# Antibody Fv variants against the RPN8/RPN11 JAMM protein

The target is proteasome lid subunit RPN8/RPN11 from Bacillales, which contains a Jab1/MPN metalloenzyme (JAMM) motif.

Target sequence: MGDAGRHNPLTGALDLTFDQHVFKTMIQHCLESRPLEACGLLSGKNDQGATTIFPMINILQKPDRFEMDPKQIREVLQHIKSKSNKLVGIYHSHPTAPPYPSKIDVAYANYPEVVYIIVSLMKPVPEVRCFRIVNHRIIPIQHRVM

Starting heavy (HC) and light (LC) chains, each numbered sequentially: VH: QVQLQESGPGLVKPSETLSLTCTVSGFSRYNLVIHWVRQAPGKGLEWLGVINYNGDTWYNTPFTSRLTISVDTSKNQFSLKLSSVTAADTAVYYCARQFQRAFLHWGQGTLVTVSS VL: EIVLTQSPDFQSVTPKEKVTITCRASQSVLSYLHWYQQKPDQSPKLLIKHRSILASGIPSRFSGSGSGTDFTLTINSLEAEDAATYYCQQTHESPTTFGQGTKLEIK

None of these antibodies has been made or assayed; structures and binding effects alike are predictions.

## Candidate 1: LC S31Y/H50L

LC S31 hydrogen-bonds to target Q72, and LC H50 rests against target I57. With both replaced, the candidate ranks lower than the starting design. Its binding geometry is uncertain, so neither mutation can be singled out.

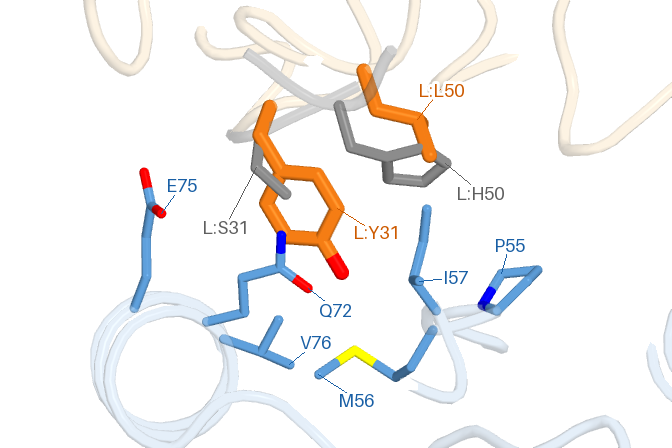
LC S31Y/H50L, with old side chains in gray, new ones in orange, and target residues including I57 and Q72 in blue. Here and below, any dashes link polar atoms that lie close in one sampled model; the text counts only contacts that most of the models share.

## Candidate 2: HC Q98Y

HC Q98, in CDR-H3, lies against target E32 and hydrogen-bonds to it. Tyrosine here is predicted to diminish binding. No reliable complex emerges, but a rigid ring may fit beside the carboxylate less well than a flexible polar chain.

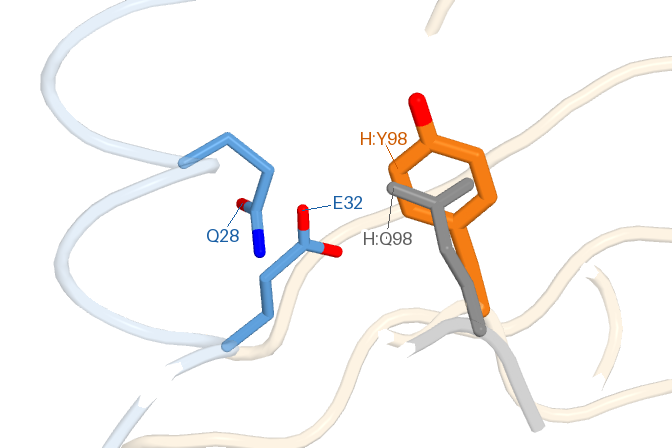
HC Q98Y beside target Q28 and E32.

## Candidate 3: LC S31H

Histidine replaces the CDR-L1 serine that hydrogen-bonds to target Q72. Predicted affinity is lower. Losing that bond could contribute, though the modelled placement is too doubtful to tell.

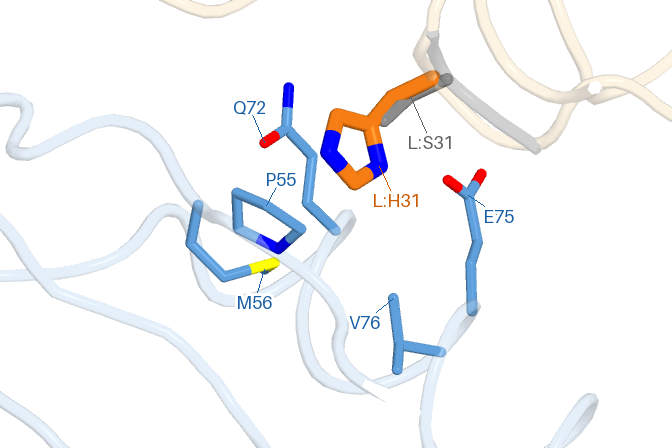
LC S31H with target Q72, E75 and V76.

## Candidate 4: LC R51Y

LC R51, in CDR-L2, forms a salt bridge with target E75 while sitting near the like charge of target K71. The tyrosine variant is a poorer predicted binder. Its contacts are unresolved, but a neutral side chain gives up the salt bridge, which plausibly costs more than relieving the repulsion gains.

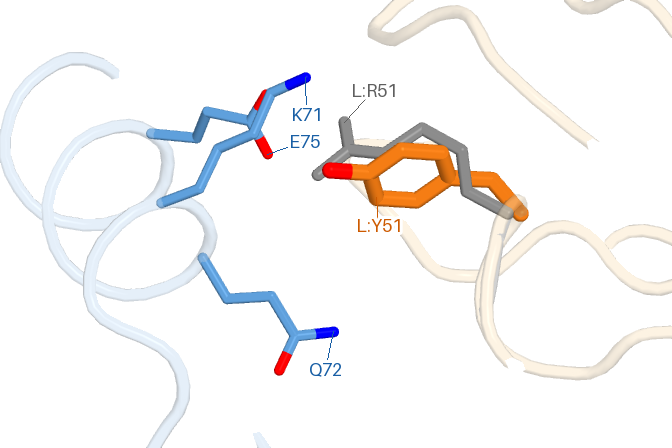
LC R51Y, overlaid on the earlier design's pose, with target K71, Q72 and E75.

## Candidate 5: LC Y32I/I53L

LC Y32 leans on target P55 and hydrogen-bonds to its backbone, while LC I53 touches target I57. The pair ranks lower, with no dependable binding geometry. Isoleucine cannot supply tyrosine's hydrogen bond, making LC Y32I the likelier cause, although it is not tested alone.

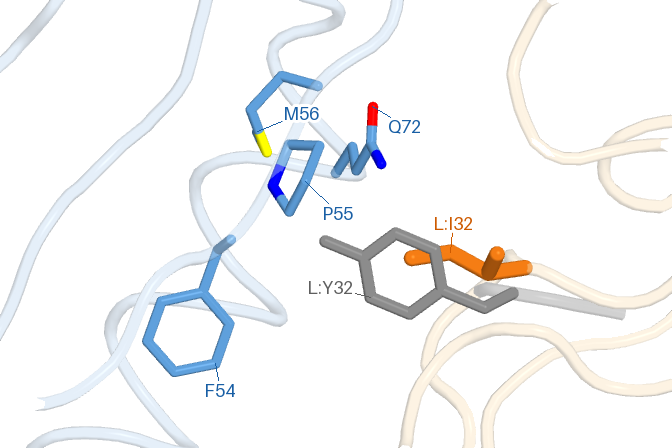
LC Y32I near target F54, P55 and M56.

## Candidate 6: HC V33Y and LC L30I/K49R

HC V33 contacts target Q28, LC L30 contacts target F54 and H79, and framework residue LC K49 has no stable target partner. Together the mutations are predicted to diminish binding. The complex is too uncertain to show which is responsible.

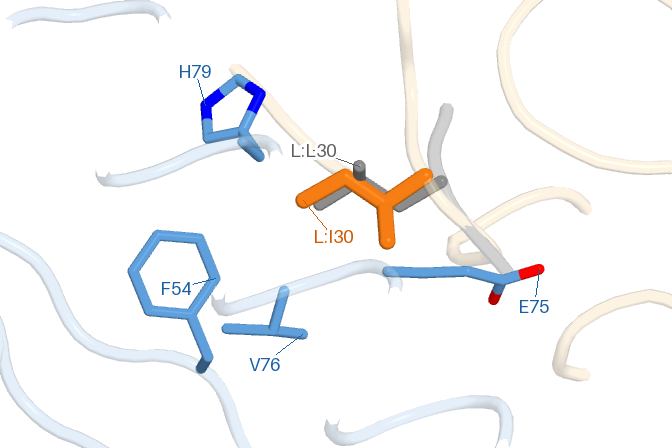
LC L30I among target F54, E75, V76 and H79.

## Candidate 7: HC Q98L/Q100Y and LC R51W

HC Q98 and the backbone of HC Q100 hydrogen-bond to target E32. HC Q100 also touches target I57, and LC R51 pairs with target E75. Predicted affinity is lower, so the starting design remains the best design so far. The new contacts cannot be assigned, but hydrophobic replacements probably make poor partners for the two glutamates.

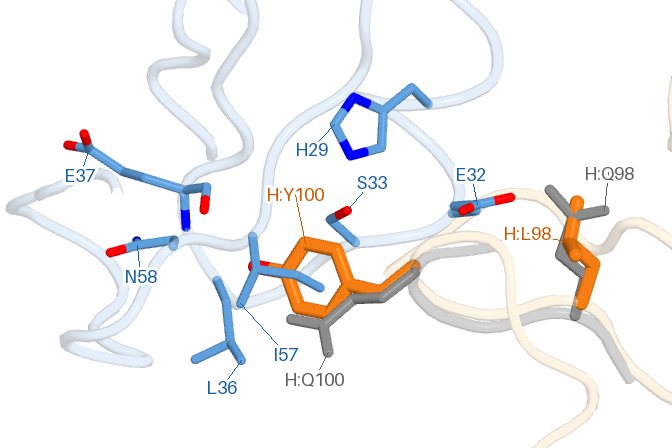
HC Q98L/Q100Y, overlaid on the earlier design's pose, with target H29, E32 and I57.

## Candidate 8: HC R101Q

HC R101, in CDR-H3, sits against target P55 and makes a backbone hydrogen bond to target E32. Glutamine gives a far better predicted binder, which becomes the best design so far.

HC Q101 keeps the P55 contact without the backbone bond, and LC Y32 gains packing against target F54. A shorter, neutral side chain may let both chains settle more comfortably around target F54 and P55, although these modest contact changes do not fully explain so large a gain.

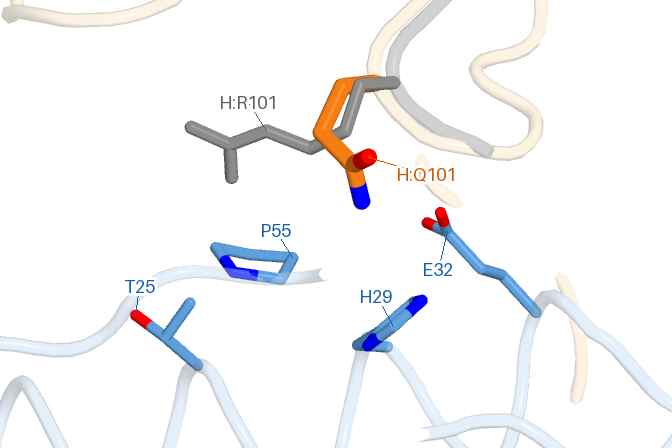
HC R101Q with target T25, H29, E32 and P55.

## Candidate 9: HC V33T and LC Y32E/R51K

HC V33 touches target Q28, LC Y32 covers target F54 and P55 and bonds to the P55 backbone, and LC R51 pairs with target E75. This candidate ranks far lower than the best design so far and cannot be placed reliably. Putting a carboxylate against nonpolar rings makes LC Y32E the main suspect, though the other mutations may contribute.

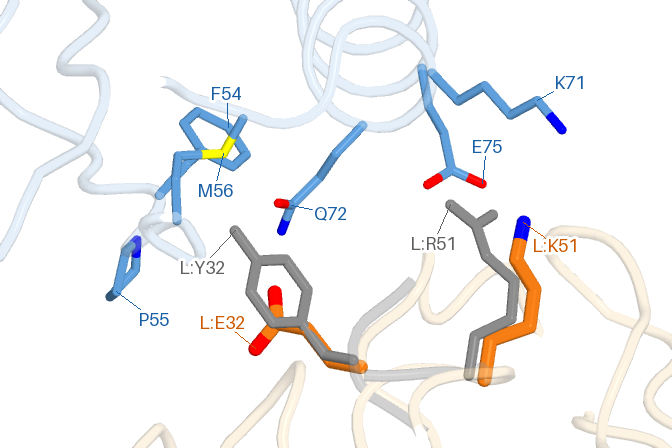
LC Y32E/R51K with target F54, P55, K71 and E75.

## Candidate 10: HC N31S/W58D/Q98K

HC N31 only grazes target Q28, L31, E32 and R34. HC W58 has no lasting target contact, and HC Q98 hydrogen-bonds to target E32. The combination is predicted to boost binding, and all three mutations are carried forward.

HC S31 now packs against target R34, HC K98 lies along target E32, and HC D58 brushes target Q28. HC V33 shifts from target Q28 to L31 and E32, and HC H35 gains a hydrogen bond to E32. The salt bridge from HC D56 to target K24 disappears, as does the backbone bond from HC Q100 to target E32. Closer packing along this target helix and a positive charge near its glutamate may outweigh those losses, but no single mutation can take the credit.

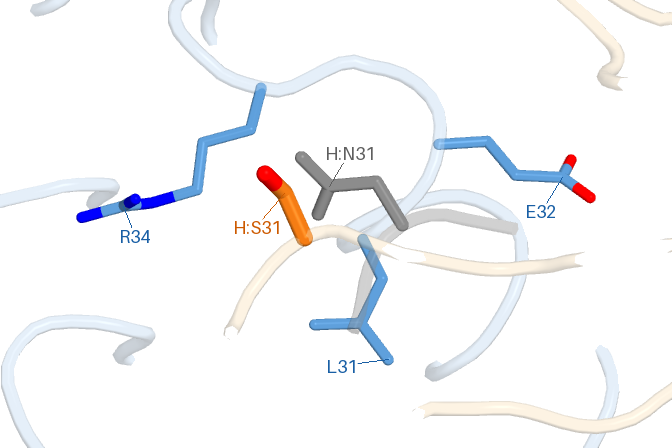
HC N31S beside target L31, E32 and R34.

## Candidate 11: HC N52T and LC L30I

HC N52, in CDR-H2, contacts target L31, while LC L30 lies against target F54 and H79. Predicted affinity is higher, making this the best design so far.

Both new residues keep those contacts, and LC I30 adds target E75. HC V33 regains target Q28, HC Q100 meets target I57, and HC Q101 hydrogen-bonds to target H29, while HC H35 loses its bond to target E32. The two β-branched side chains may fit these surfaces more snugly. LC L30I also appears in candidate 6, so its individual value remains open.

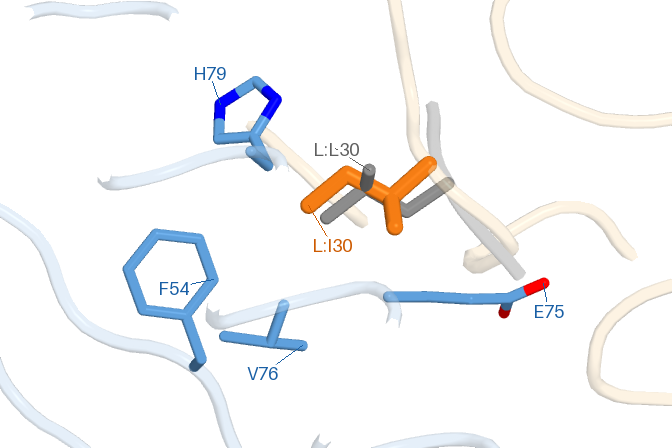
LC L30I with target F54, E75, V76 and H79.

## Candidate 12: LC Y32T

LC Y32 lays its ring against target F54 and P55 and hydrogen-bonds to the P55 backbone. With threonine, the design is a poorer predicted binder.

LC T32 makes no persistent target contact, and the links from HC Q100 to target I57 and HC Q101 to target H29 vanish. New contacts elsewhere, with target E32, L36 and V76, apparently do not compensate. Threonine retains a hydroxyl but probably lacks the reach and packing surface of tyrosine.

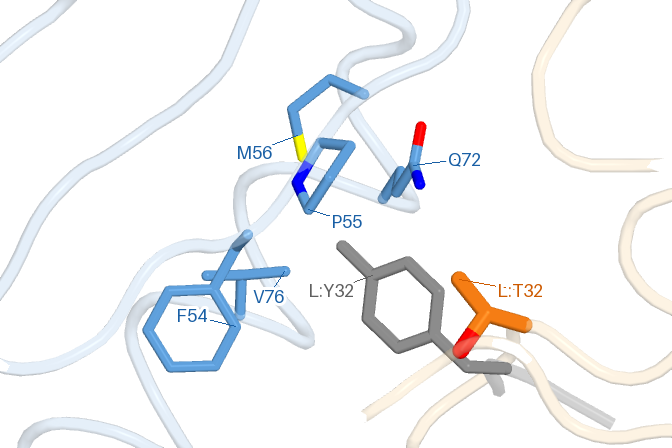
LC Y32T facing target F54, P55 and M56.

## Candidate 13: HC K98R and LC Y32L/I53D

HC K98 rests on target E32, LC Y32 engages target F54 and P55, and LC I53 skims target I57. The candidate ranks lower.

HC R98 adds a salt bridge to target E32, but neither new LC residue holds a target contact, and HC Q101 loses its bond to target H29. The added ion pair seems insufficient to offset those losses, and leucine's hydrophobicity does not reproduce the tyrosine's packing.

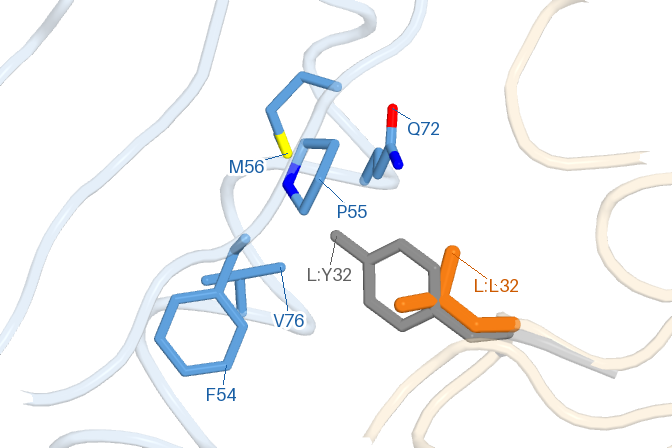
LC Y32L near target F54, P55 and V76.

## Candidate 14: LC S31H/R51K

LC S31 now only brushes target E75, which forms a salt bridge with LC R51 close to target K71. Predicted affinity is about unchanged, and the pair is not kept.

LC H31 packs against target Q72 and hydrogen-bonds to E75. LC K51 preserves the salt bridge without the close approach to target K71. These contacts look favorable and do not explain the lack of gain. The contrast with candidate 3 suggests that the histidine's effect depends on its surroundings.

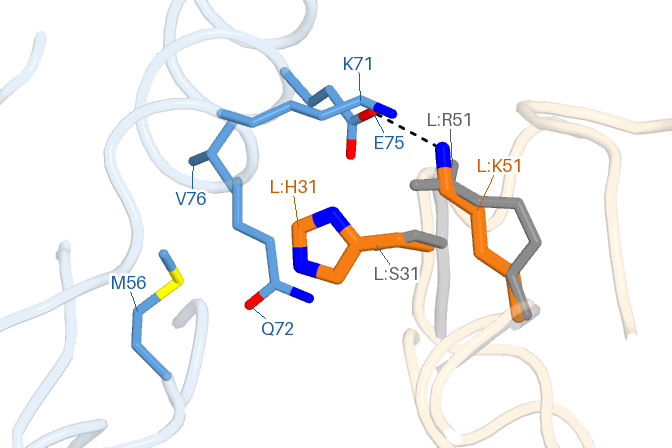
LC S31H/R51K with target K71, Q72 and E75.

## Candidate 15: LC S28P

LC S28, in CDR-L1, makes glancing contact with target H79. The proline variant ranks about level with the best design so far, which stays in place. LC P28 has no consistent target partner, while LC I30 picks up target V76. Position 28 is probably too peripheral to matter much.

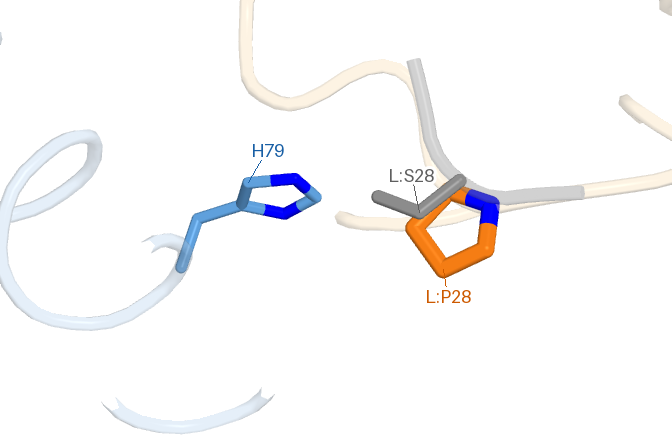
LC S28P near target H79.

## Candidate 16: HC F27H/N54R and LC Y32K

HC F27 lightly touches target R34, HC N54 skirts target P124 and P126, and LC Y32 lies across target F54 and P55. Predicted affinity is far lower.

LC K32 keeps the hydrogen bond to the target P55 backbone but loses the ring's packing. HC H27 has no stable target contact, and HC R54 reaches target V125. Hydrogen bonds from HC R97 to the target E32 backbone and HC Q101 to target H29 are lost, while HC H35 and F99 gain contacts. The P55 bond alone appears insufficient, though the HC mutations may share the blame.

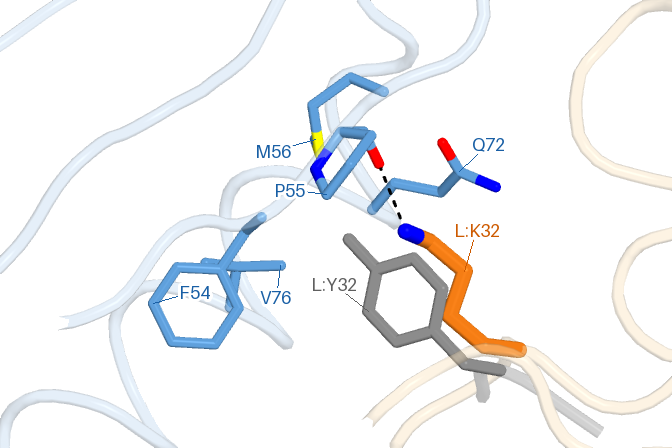
LC Y32K beside target F54, P55 and M56.

## Candidate 17: HC Q100E and LC S31T/T91S

HC Q100 rests against target I57, LC S31 grazes target E75, and LC T91 has no sustained target contact. Predicted binding is essentially the same, and the mutations are not adopted.

Each replacement behaves like its predecessor, which may explain the tolerance. A hydrogen bond from HC H35 to target E32 and packing of HC F99 against target L36 appear without evident net benefit.

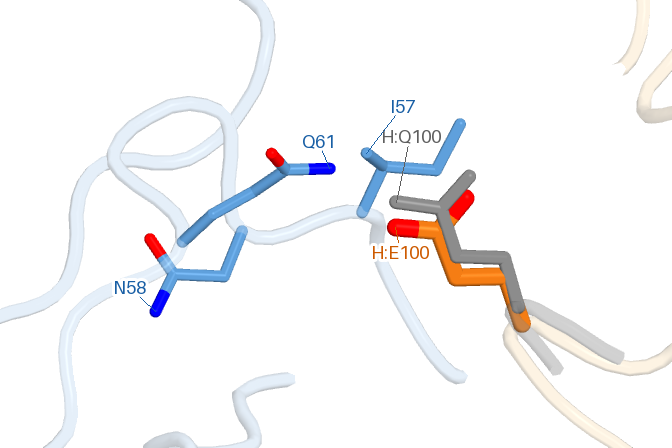
HC Q100E with target I57, N58 and Q61.

## Final design: HC N31S/N52T/W58D/Q98K/R101Q and LC L30I

Candidate 11 is the best overall. It is a far better predicted binder than the start, and its interface is modelled with confidence.

Final sequence: VH: QVQLQESGPGLVKPSETLSLTCTVSGFSRYSLVIHWVRQAPGKGLEWLGVITYNGDTDYNTPFTSRLTISVDTSKNQFSLKLSSVTAADTAVYYCARKFQQAFLHWGQGTLVTVSS VL: EIVLTQSPDFQSVTPKEKVTITCRASQSVISYLHWYQQKPDQSPKLLIKHRSILASGIPSRFSGSGSGTDFTLTINSLEAEDAATYYCQQTHESPTTFGQGTKLEIK

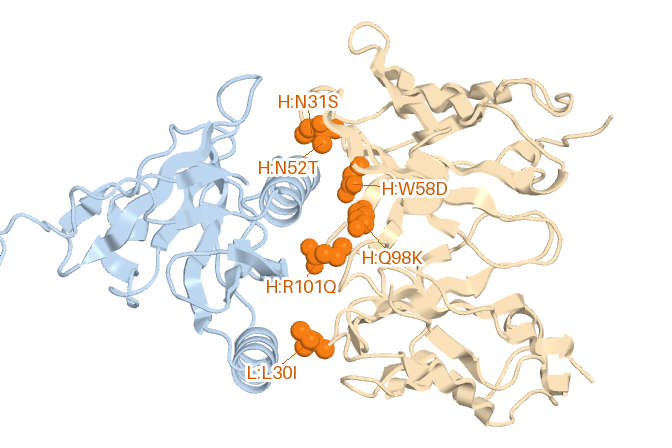
The final complex, with the target in pale blue, the binder in pale orange, and side chains that differ from the start as orange spheres.

## What the predictions favor against this target

At target F54 and P55, the predictions favor tyrosine at LC 32, which combines aromatic packing with a backbone hydrogen bond. LC I30 and H92 add packing against F54. At HC 101, neutral glutamine is strongly preferred to arginine, the only gain traced to a single mutation. In the final design it contacts both P55 and H29 of the target.

Along target Q28, L31, E32 and R34, the favored arrangement uses compact side chains at HC S31, V33, V50 and T52, with HC R97 and K98 engaging E32. A flexible polar or basic residue appears to suit HC 98. HC Q100 and LC H50 cover target I57, and target E75 favors a positive partner at LC 51, where either arginine or lysine can form the salt bridge.

The clearest thing to avoid is replacing LC Y32: every candidate with isoleucine, glutamate, threonine, leucine or lysine there ranks lower, although only threonine is tested alone. Aromatic residues at LC 51 and bulky hydrophobic ones at HC 98 also look unfavorable. Proline at LC 28 and conservative changes at LC 31 and 91 seem tolerated, with no predicted gain.